# Mutating a minibinder against an archaeal DtxR-family regulator

The target is a Mn-dependent transcriptional regulator of the DtxR family, from Archaea.

Target sequence: MDVTETEARYLKIIYRKKHEEGREVNTTGLADSLDVSPGTVTETLQKLDKKDYLNYEPYHGVKLTKIGKEKSKKLLRKHRILETFLVGLLDYKEVEACQEACTLDYHISENVINSICSLLGHPEKCPCGKYIFKNPKKS

Starting binder: NYKLPIRYNEETIAELRKILALIQKKMVEVRIEGGDSLSAEEAYKALEKISKRLEKKIEELRKN

Predicted complex (target, then binder):
């Protein structure tokens, strides 16, 4: 099952906090980060749990499954390639590029992303210094 | 600072035109798939802004 745009935002935030920043992820922190109610966070986490992207237990936090980690990395790859394109080619400021990439990454196809990645010379890092995950099966 | 090859390379301009066409196609798809939603409208406007900046960049590269 694929994720909604909202669910994709959750996966990206959870991956960044847990696997890049080494931080705990709980419903309060997600509610603050996403500017939504705790009830909305719980509902979204339950949907992602049902889709097998993560395991959510009330009061014990959130843990991505293997499939959840892989999906999160693909979403972050799209985001970071877009940021690199916007800053590097189209003269966006970093903050602006981050905001636009958040709006667009869910909506942009892998085909478009891969074309941009090739044009940019397969960059290894975005302007913010984060790694751009590789696409091992695609160009 | 990210650097892009600056030369007037016809292959580079052709690739940018392909990316532009893909973005313009996605603008149409976002409206069809998202209907009247605020998320779809925001995505469309973001793609439109990128499309316009990309068109301008292609023109600048062609003229240099």

All structures and changes in binding described here are predicted, not measured.

## E15Q

E15Q, in the binder's first helix, leaves predicted affinity about the same. Glu15 only grazes the target's Leu119, whereas glutamine settles against it, but the closer fit brings no evident benefit. The starting sequence remains the working design.

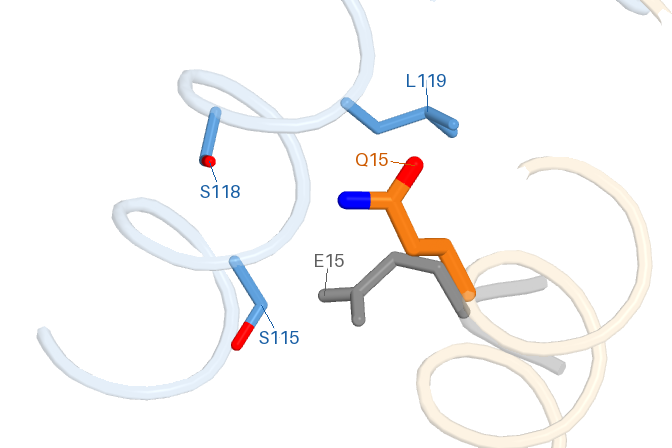
E15Q near the target's Ser115, Ser118 and Leu119, with the old side chain gray, the new one orange and target residues blue. Throughout, dashed lines are the polar contacts of just the one model drawn; the description keeps to bonds found in a majority of the models.

## L16M

L16M, one position along, is expected to help. Leu16 rests on the target's Leu119, and methionine keeps that contact while also reaching Leu89. Elsewhere, binder Tyr2 picks up target Cys126, and binder Ile6 meets target Leu120. A flexible, unbranched chain plausibly fits this hydrophobic surface more easily. The variant becomes the working design.

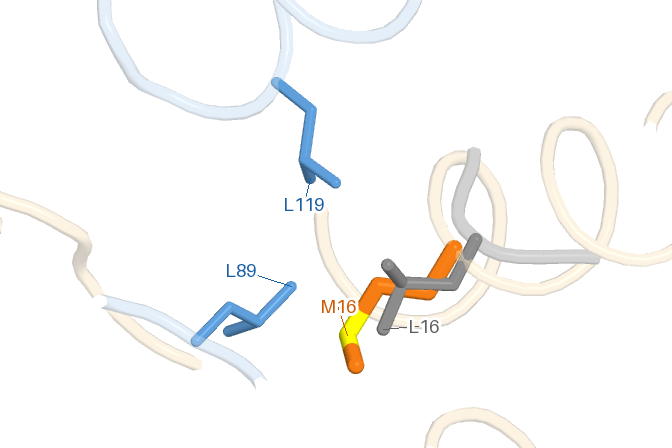
L16M beside the target's Leu89 and Leu119.

## M16D

Computed binding goes down with M16D. Aspartate hardly reaches the target's Leu89 and Leu119, both of which methionine covers. A short, charged side chain is probably a poor partner for leucines, so Met16 stays.

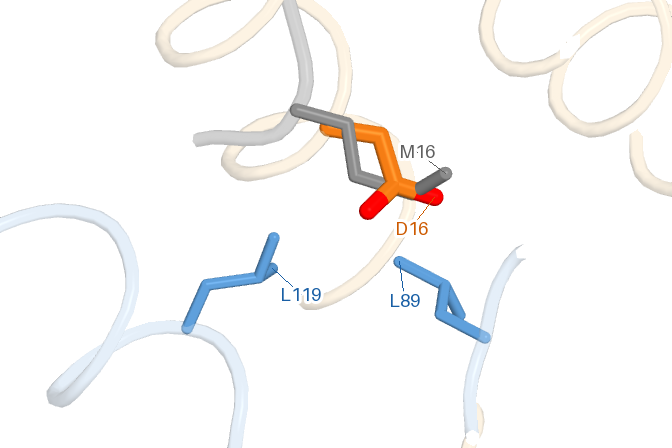
M16D with target Leu89 and Leu119.

## P5F

P5F, in the binder's N-terminal loop, underperforms in silico. Pro5 just brushes the target's Leu120, and phenylalanine finds no stable contact at all. So little contact is lost that the cause may lie in the backbone, which proline helps to restrain.

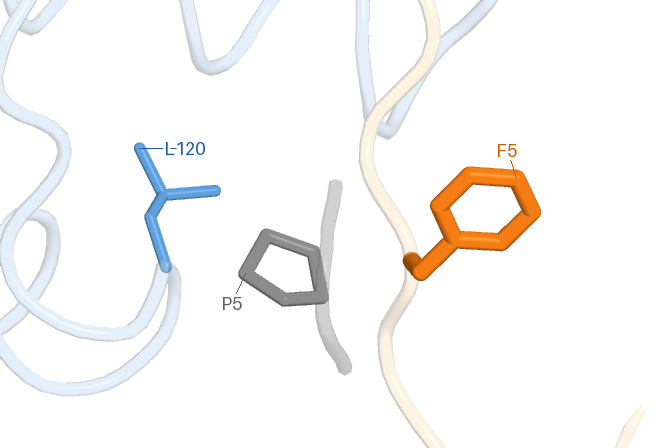
P5F near the target's Leu120.

## M16Q

M16Q makes no appreciable difference to computed binding. Glutamine holds the target's Leu119 but gives up Leu89, which binder Lys57 now touches. Its shape resembles methionine's, suggesting that a flexible, neutral chain matters more here than the Leu89 contact itself. The working design keeps Met16.

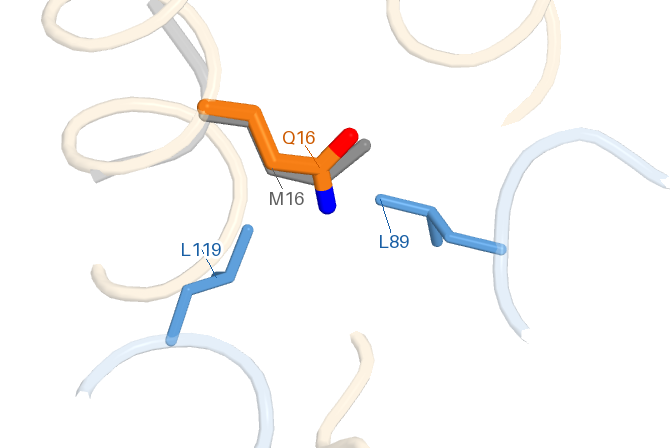
M16Q alongside target Leu89 and Leu119.

## Y2D

Y2D is expected to hurt. In the binder's N-terminal loop, Tyr2 lies against the target's Thr84, Gly88, Cys126 and Pro127 and hydrogen-bonds to the backbone of Lys125. Aspartate maintains none of this. The broad ring with its polar tip appears to anchor the loop, and it is retained.

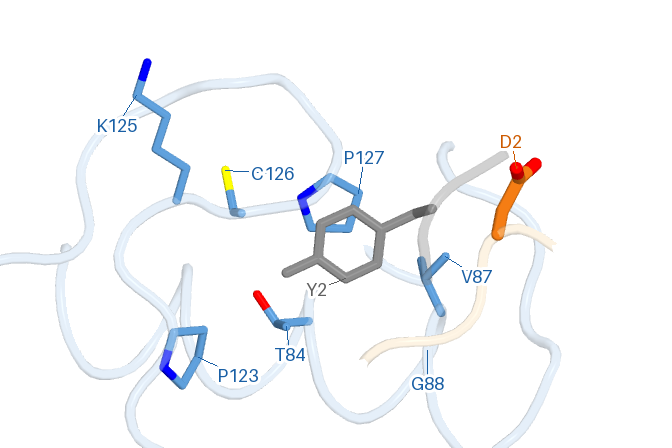
Y2D among target residues including Thr84, Gly88, Lys125, Cys126 and Pro127.

## K49R

Predicted affinity is higher with K49R, in the binder's second helix. Lys49 leans on the target's Tyr92 and forms a salt bridge with Glu96; arginine pairs with Glu100 instead. Binder Arg53 also loses its bridge to Glu96.

The guanidinium group may engage Glu100 especially well, but the contacts alone do not explain the gain: lysine also reaches Glu100 in the E15Q variant, to no effect. Arg49 joins Met16 in the working design.

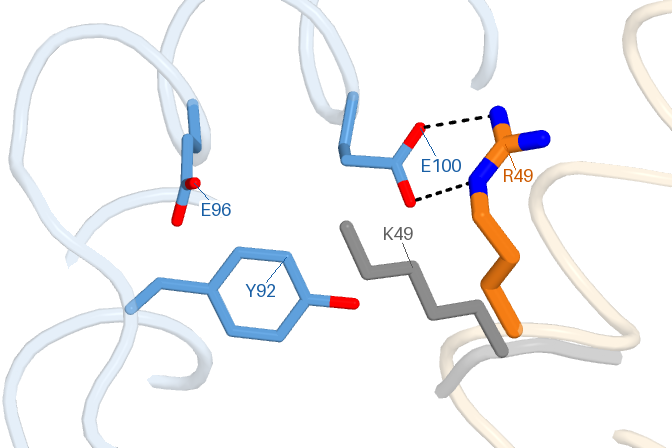
K49R with the target's Tyr92, Glu96 and Glu100.

## E42Q

With E42Q, computed binding holds steady. Glutamate and glutamine at this second-helix position both only skim the target's Thr103. Removing the charge seems to matter little, and the mutation is not kept.

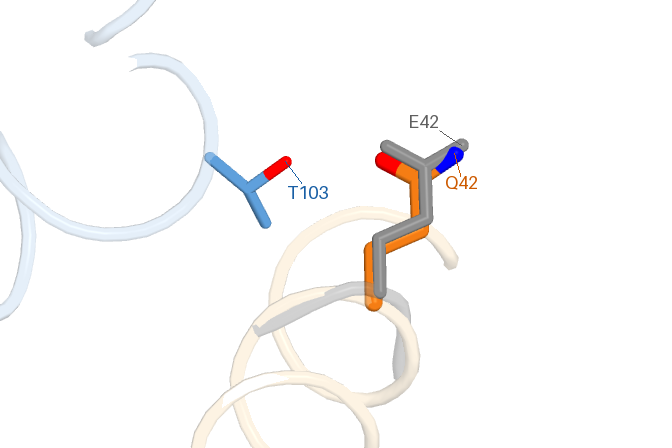
E42Q near target Thr103.

## L54I

L54I, late in the second helix, lowers predicted affinity. Both residues contact the target's Phe85 and Leu90, so the local contacts offer no clear explanation. Isoleucine branches closer to the backbone and suits a helix less well, which could shift the packing; binder Leu4 does lose target Gly88. Leu54 stays.

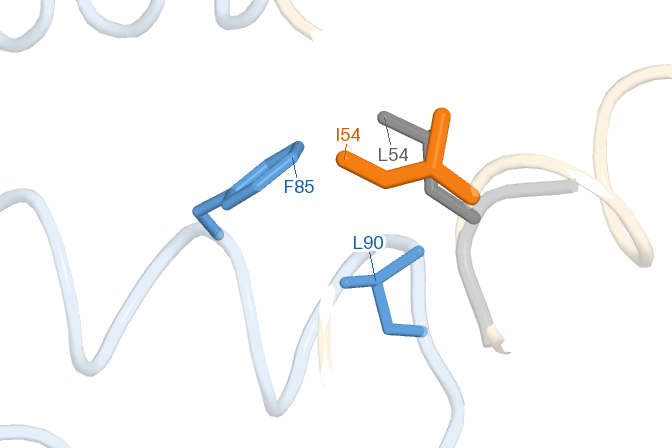
L54I against the target's Phe85 and Leu90.

## M16Y

M16Y underperforms the working design in silico. Tyrosine reaches the target's Leu89 and Leu119 just as methionine does, but binder Ile19 loses Leu119 and binder Leu4 loses target Gly88. The rigid ring may be crowding the surrounding interface.

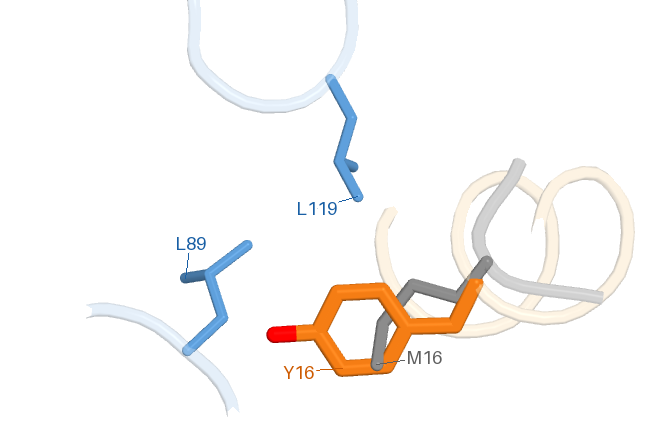
M16Y beside target Leu89 and Leu119.

## A43W/R49H

Computed binding goes down for A43W/R49H, both in the second helix. Ala43 sits against the target's His107, and tryptophan adds a hydrogen bond to it. His49 replaces the salt bridge to target Glu100 with hydrogen bonds to Glu100 and Tyr92.

Meanwhile, binder Lys26 loses its hydrogen bond to the His107 backbone, and binder Ser39 loses its bond to target Glu5. Either tryptophan's bulk or the loss of arginine's charge could be responsible, and neither mutation is carried forward.

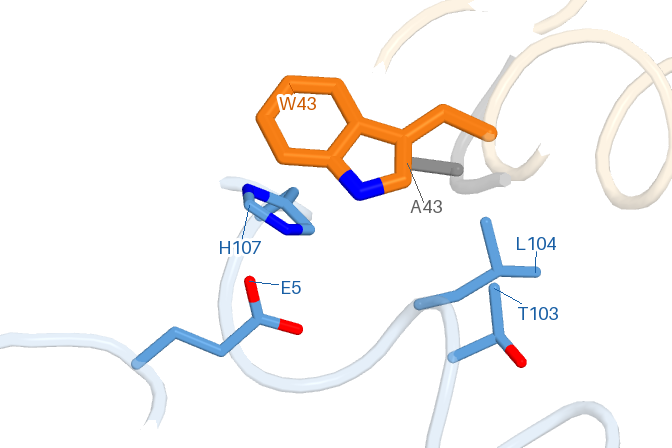
A43W with the target's Glu5, Thr103, Leu104 and His107.

## A43G

A43G leaves predicted affinity essentially unchanged. Without alanine's methyl group, the position has only glancing contact with the target's Thr103 and His107. Binder Lys26 trades its hydrogen bond to the His107 backbone for packing against that residue. The methyl seems dispensable, though the working design keeps it.

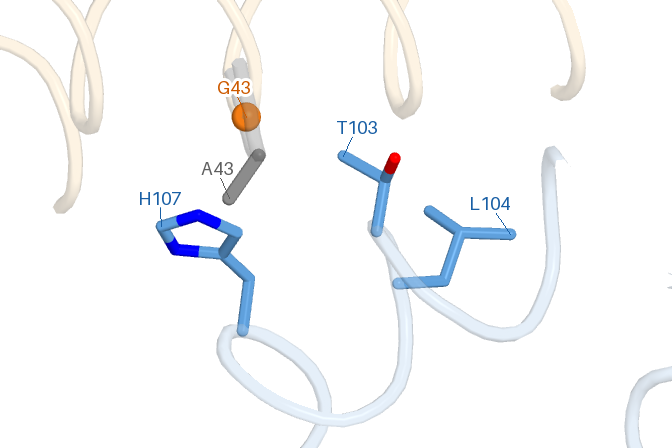
A43G near target Thr103, Leu104 and His107.

## M16F

Predicted affinity is far lower with M16F. Phenylalanine still touches the target's Leu89 and Leu119, so the contacts do not account for the size of the drop. Taken with tyrosine, it suggests that a stiff aromatic ring fits poorly where methionine and glutamine can bend into place.

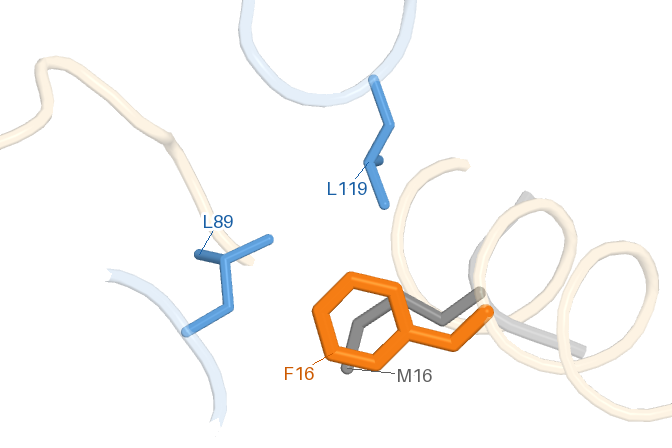
M16F with the target's Leu89 and Leu119.

## L4V/R49L

L4V/R49L is expected to hurt a great deal. In the binder's loop, Leu4 spans the target's Gly88, Leu89 and Leu120, while the shorter valine reaches only Leu120. Leu49 lies against target Tyr92 but cannot form the salt bridge to Glu100. New contacts elsewhere, such as binder Leu47 with target Ile108, do not compensate. Both losses are plausible causes, and this variant cannot separate them.

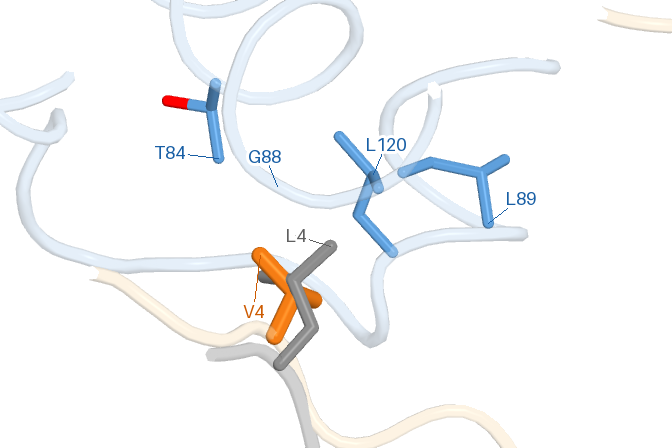
L4V among target Thr84, Gly88, Leu89 and Leu120.

## E15K/E42K

E15K/E42K outperforms the working design in silico. Lys15 lays its chain against the target's Leu119, which glutamate only grazes, while Lys42 remains as marginal to target Thr103 as its predecessor.

Gln15 makes the same Leu119 contact without a gain, and neutralizing either glutamate alone does little. Added positive charge may therefore be what helps, perhaps through longer-range attraction to the target's acidic residues, although no new salt bridge appears. Neither lysine can be credited alone, and both enter the working design.

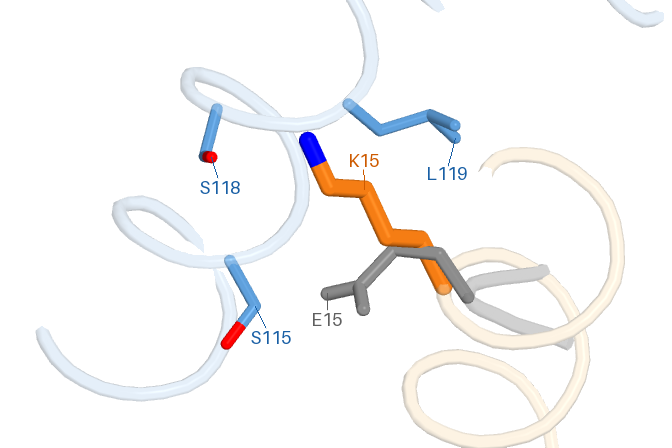
E15K near the target's Ser115, Ser118 and Leu119.

## T12Q/L22M

Computed binding is about level for T12Q/L22M, both in the first helix. Gln12, like threonine, stays at the fringe of the target's Leu119. Met22 keeps leucine's contact with target Val112 and extends to Asn111. The pair is not adopted.

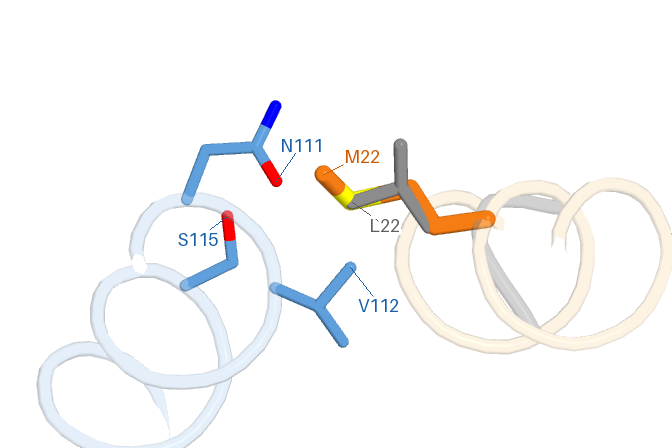
L22M, from the double mutant, with target Asn111, Val112 and Ser115.

## L22M

On its own, L22M again leaves predicted affinity where it was. Methionine adds the target's Asn111 to the Val112 contact as before, so either aliphatic side chain seems adequate. This also suggests that T12Q was hiding no benefit. Leu22 remains.

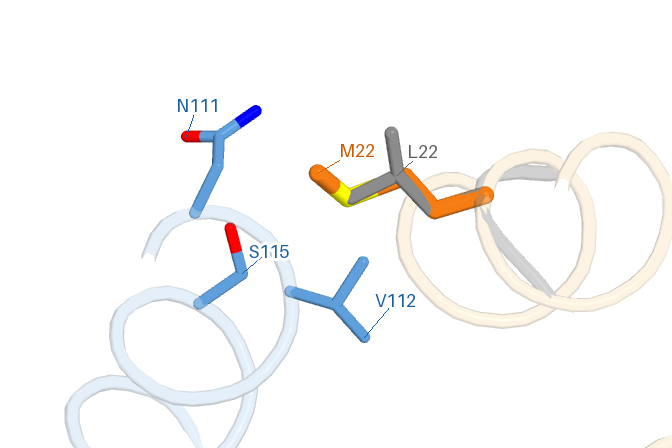
L22M alone beside the target's Asn111, Val112 and Ser115.

## I50V

I50V, in the second helix, is expected neither to help nor to hurt. Valine preserves isoleucine's contact with the target's Leu86, so the extra carbon apparently contributes little. The working design retains Ile50.

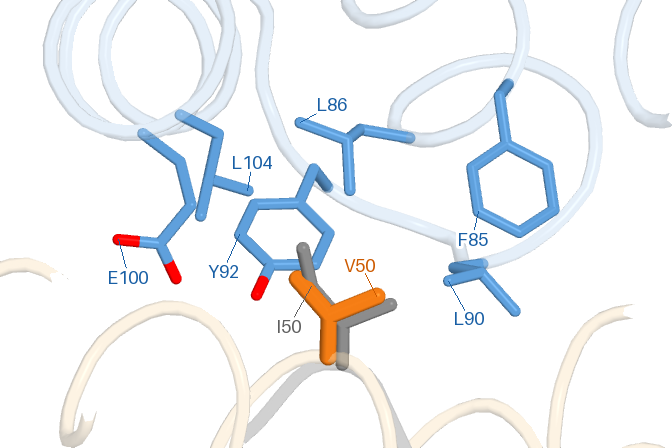
I50V near target residues including Phe85, Leu86, Leu90 and Leu104.

## I50F/L54I

Predicted affinity is lower for I50F/L54I. Where Ile50 touches the target's Leu86, phenylalanine also reaches Leu82, Phe85, Leu90, Leu104 and Ile108. Ile54 keeps leucine's contacts with target Phe85 and Leu90.

Elsewhere, binder Met16 loses target Leu89 and Leu119, binder Lys26 loses its hydrogen bond to target His107, and binder Glu60 comes close to the like-charged target Asp91. The ring may prop the first helix away from the surface, but L54I already underperforms alone, so the contribution of Phe50 is uncertain. Neither mutation is kept.

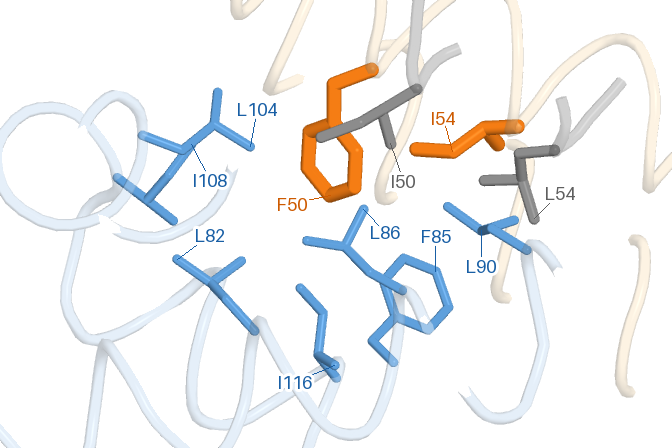
I50F/L54I with target residues including Leu82, Phe85, Leu86, Leu90, Leu104 and Ile108.

## The resulting design

The best design of the run carries E15K/L16M/E42K/K49R. Its predicted affinity is far higher than that of the starting binder, and its interface is modelled with confidence.

Final sequence: NYKLPIRYNEETIAKMRKILALIQKKMVEVRIEGGDSLSAEKAYKALERISKRLEKKIEELRKN

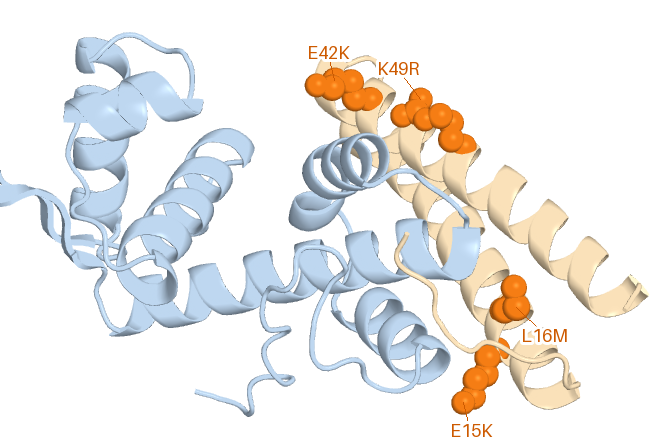
The whole final complex, with the target pale blue, the binder pale orange and side chains that differ from the start as orange spheres.

## What this target wants from a binder

The predictions favor a largely aliphatic interface with an anchored loop. In that loop, binder Tyr2 supplies a ring and a hydrogen bond around target Lys125 to Pro127. Pro5 is worth keeping, and probably Leu4 too.

On the binder's first helix, position 16 favors a flexible, neutral chain, methionine or glutamine, over target Leu119. Ile19, which was never varied, covers target Ser115, Ile116 and Leu119, and position 22 accepts leucine or methionine against target Val112. On the second helix, position 50 takes isoleucine or valine against target Leu86, and position 54 prefers leucine to isoleucine against target Phe85 and Leu90. Binder Ala46 and Leu47, also untested, meet target Leu104, and position 43 can stay small.

Among the polar positions, the predictions favor arginine at binder position 49, facing target Glu100, and lysines at 15 and 42 as a pair. Binder Lys26, Ser39, Arg53 and Lys57 provide further polar contacts, though their importance is untested.

The mutations to avoid are aspartate at position 2 or 16 and aromatic rings at 5 or 16. Rings at 43 and 50 and replacements for Arg49 also accompany lower computed binding, but only in double mutants. Extra contacts are an unreliable guide here, since a larger side chain can make them while other parts of the binder lose their hold.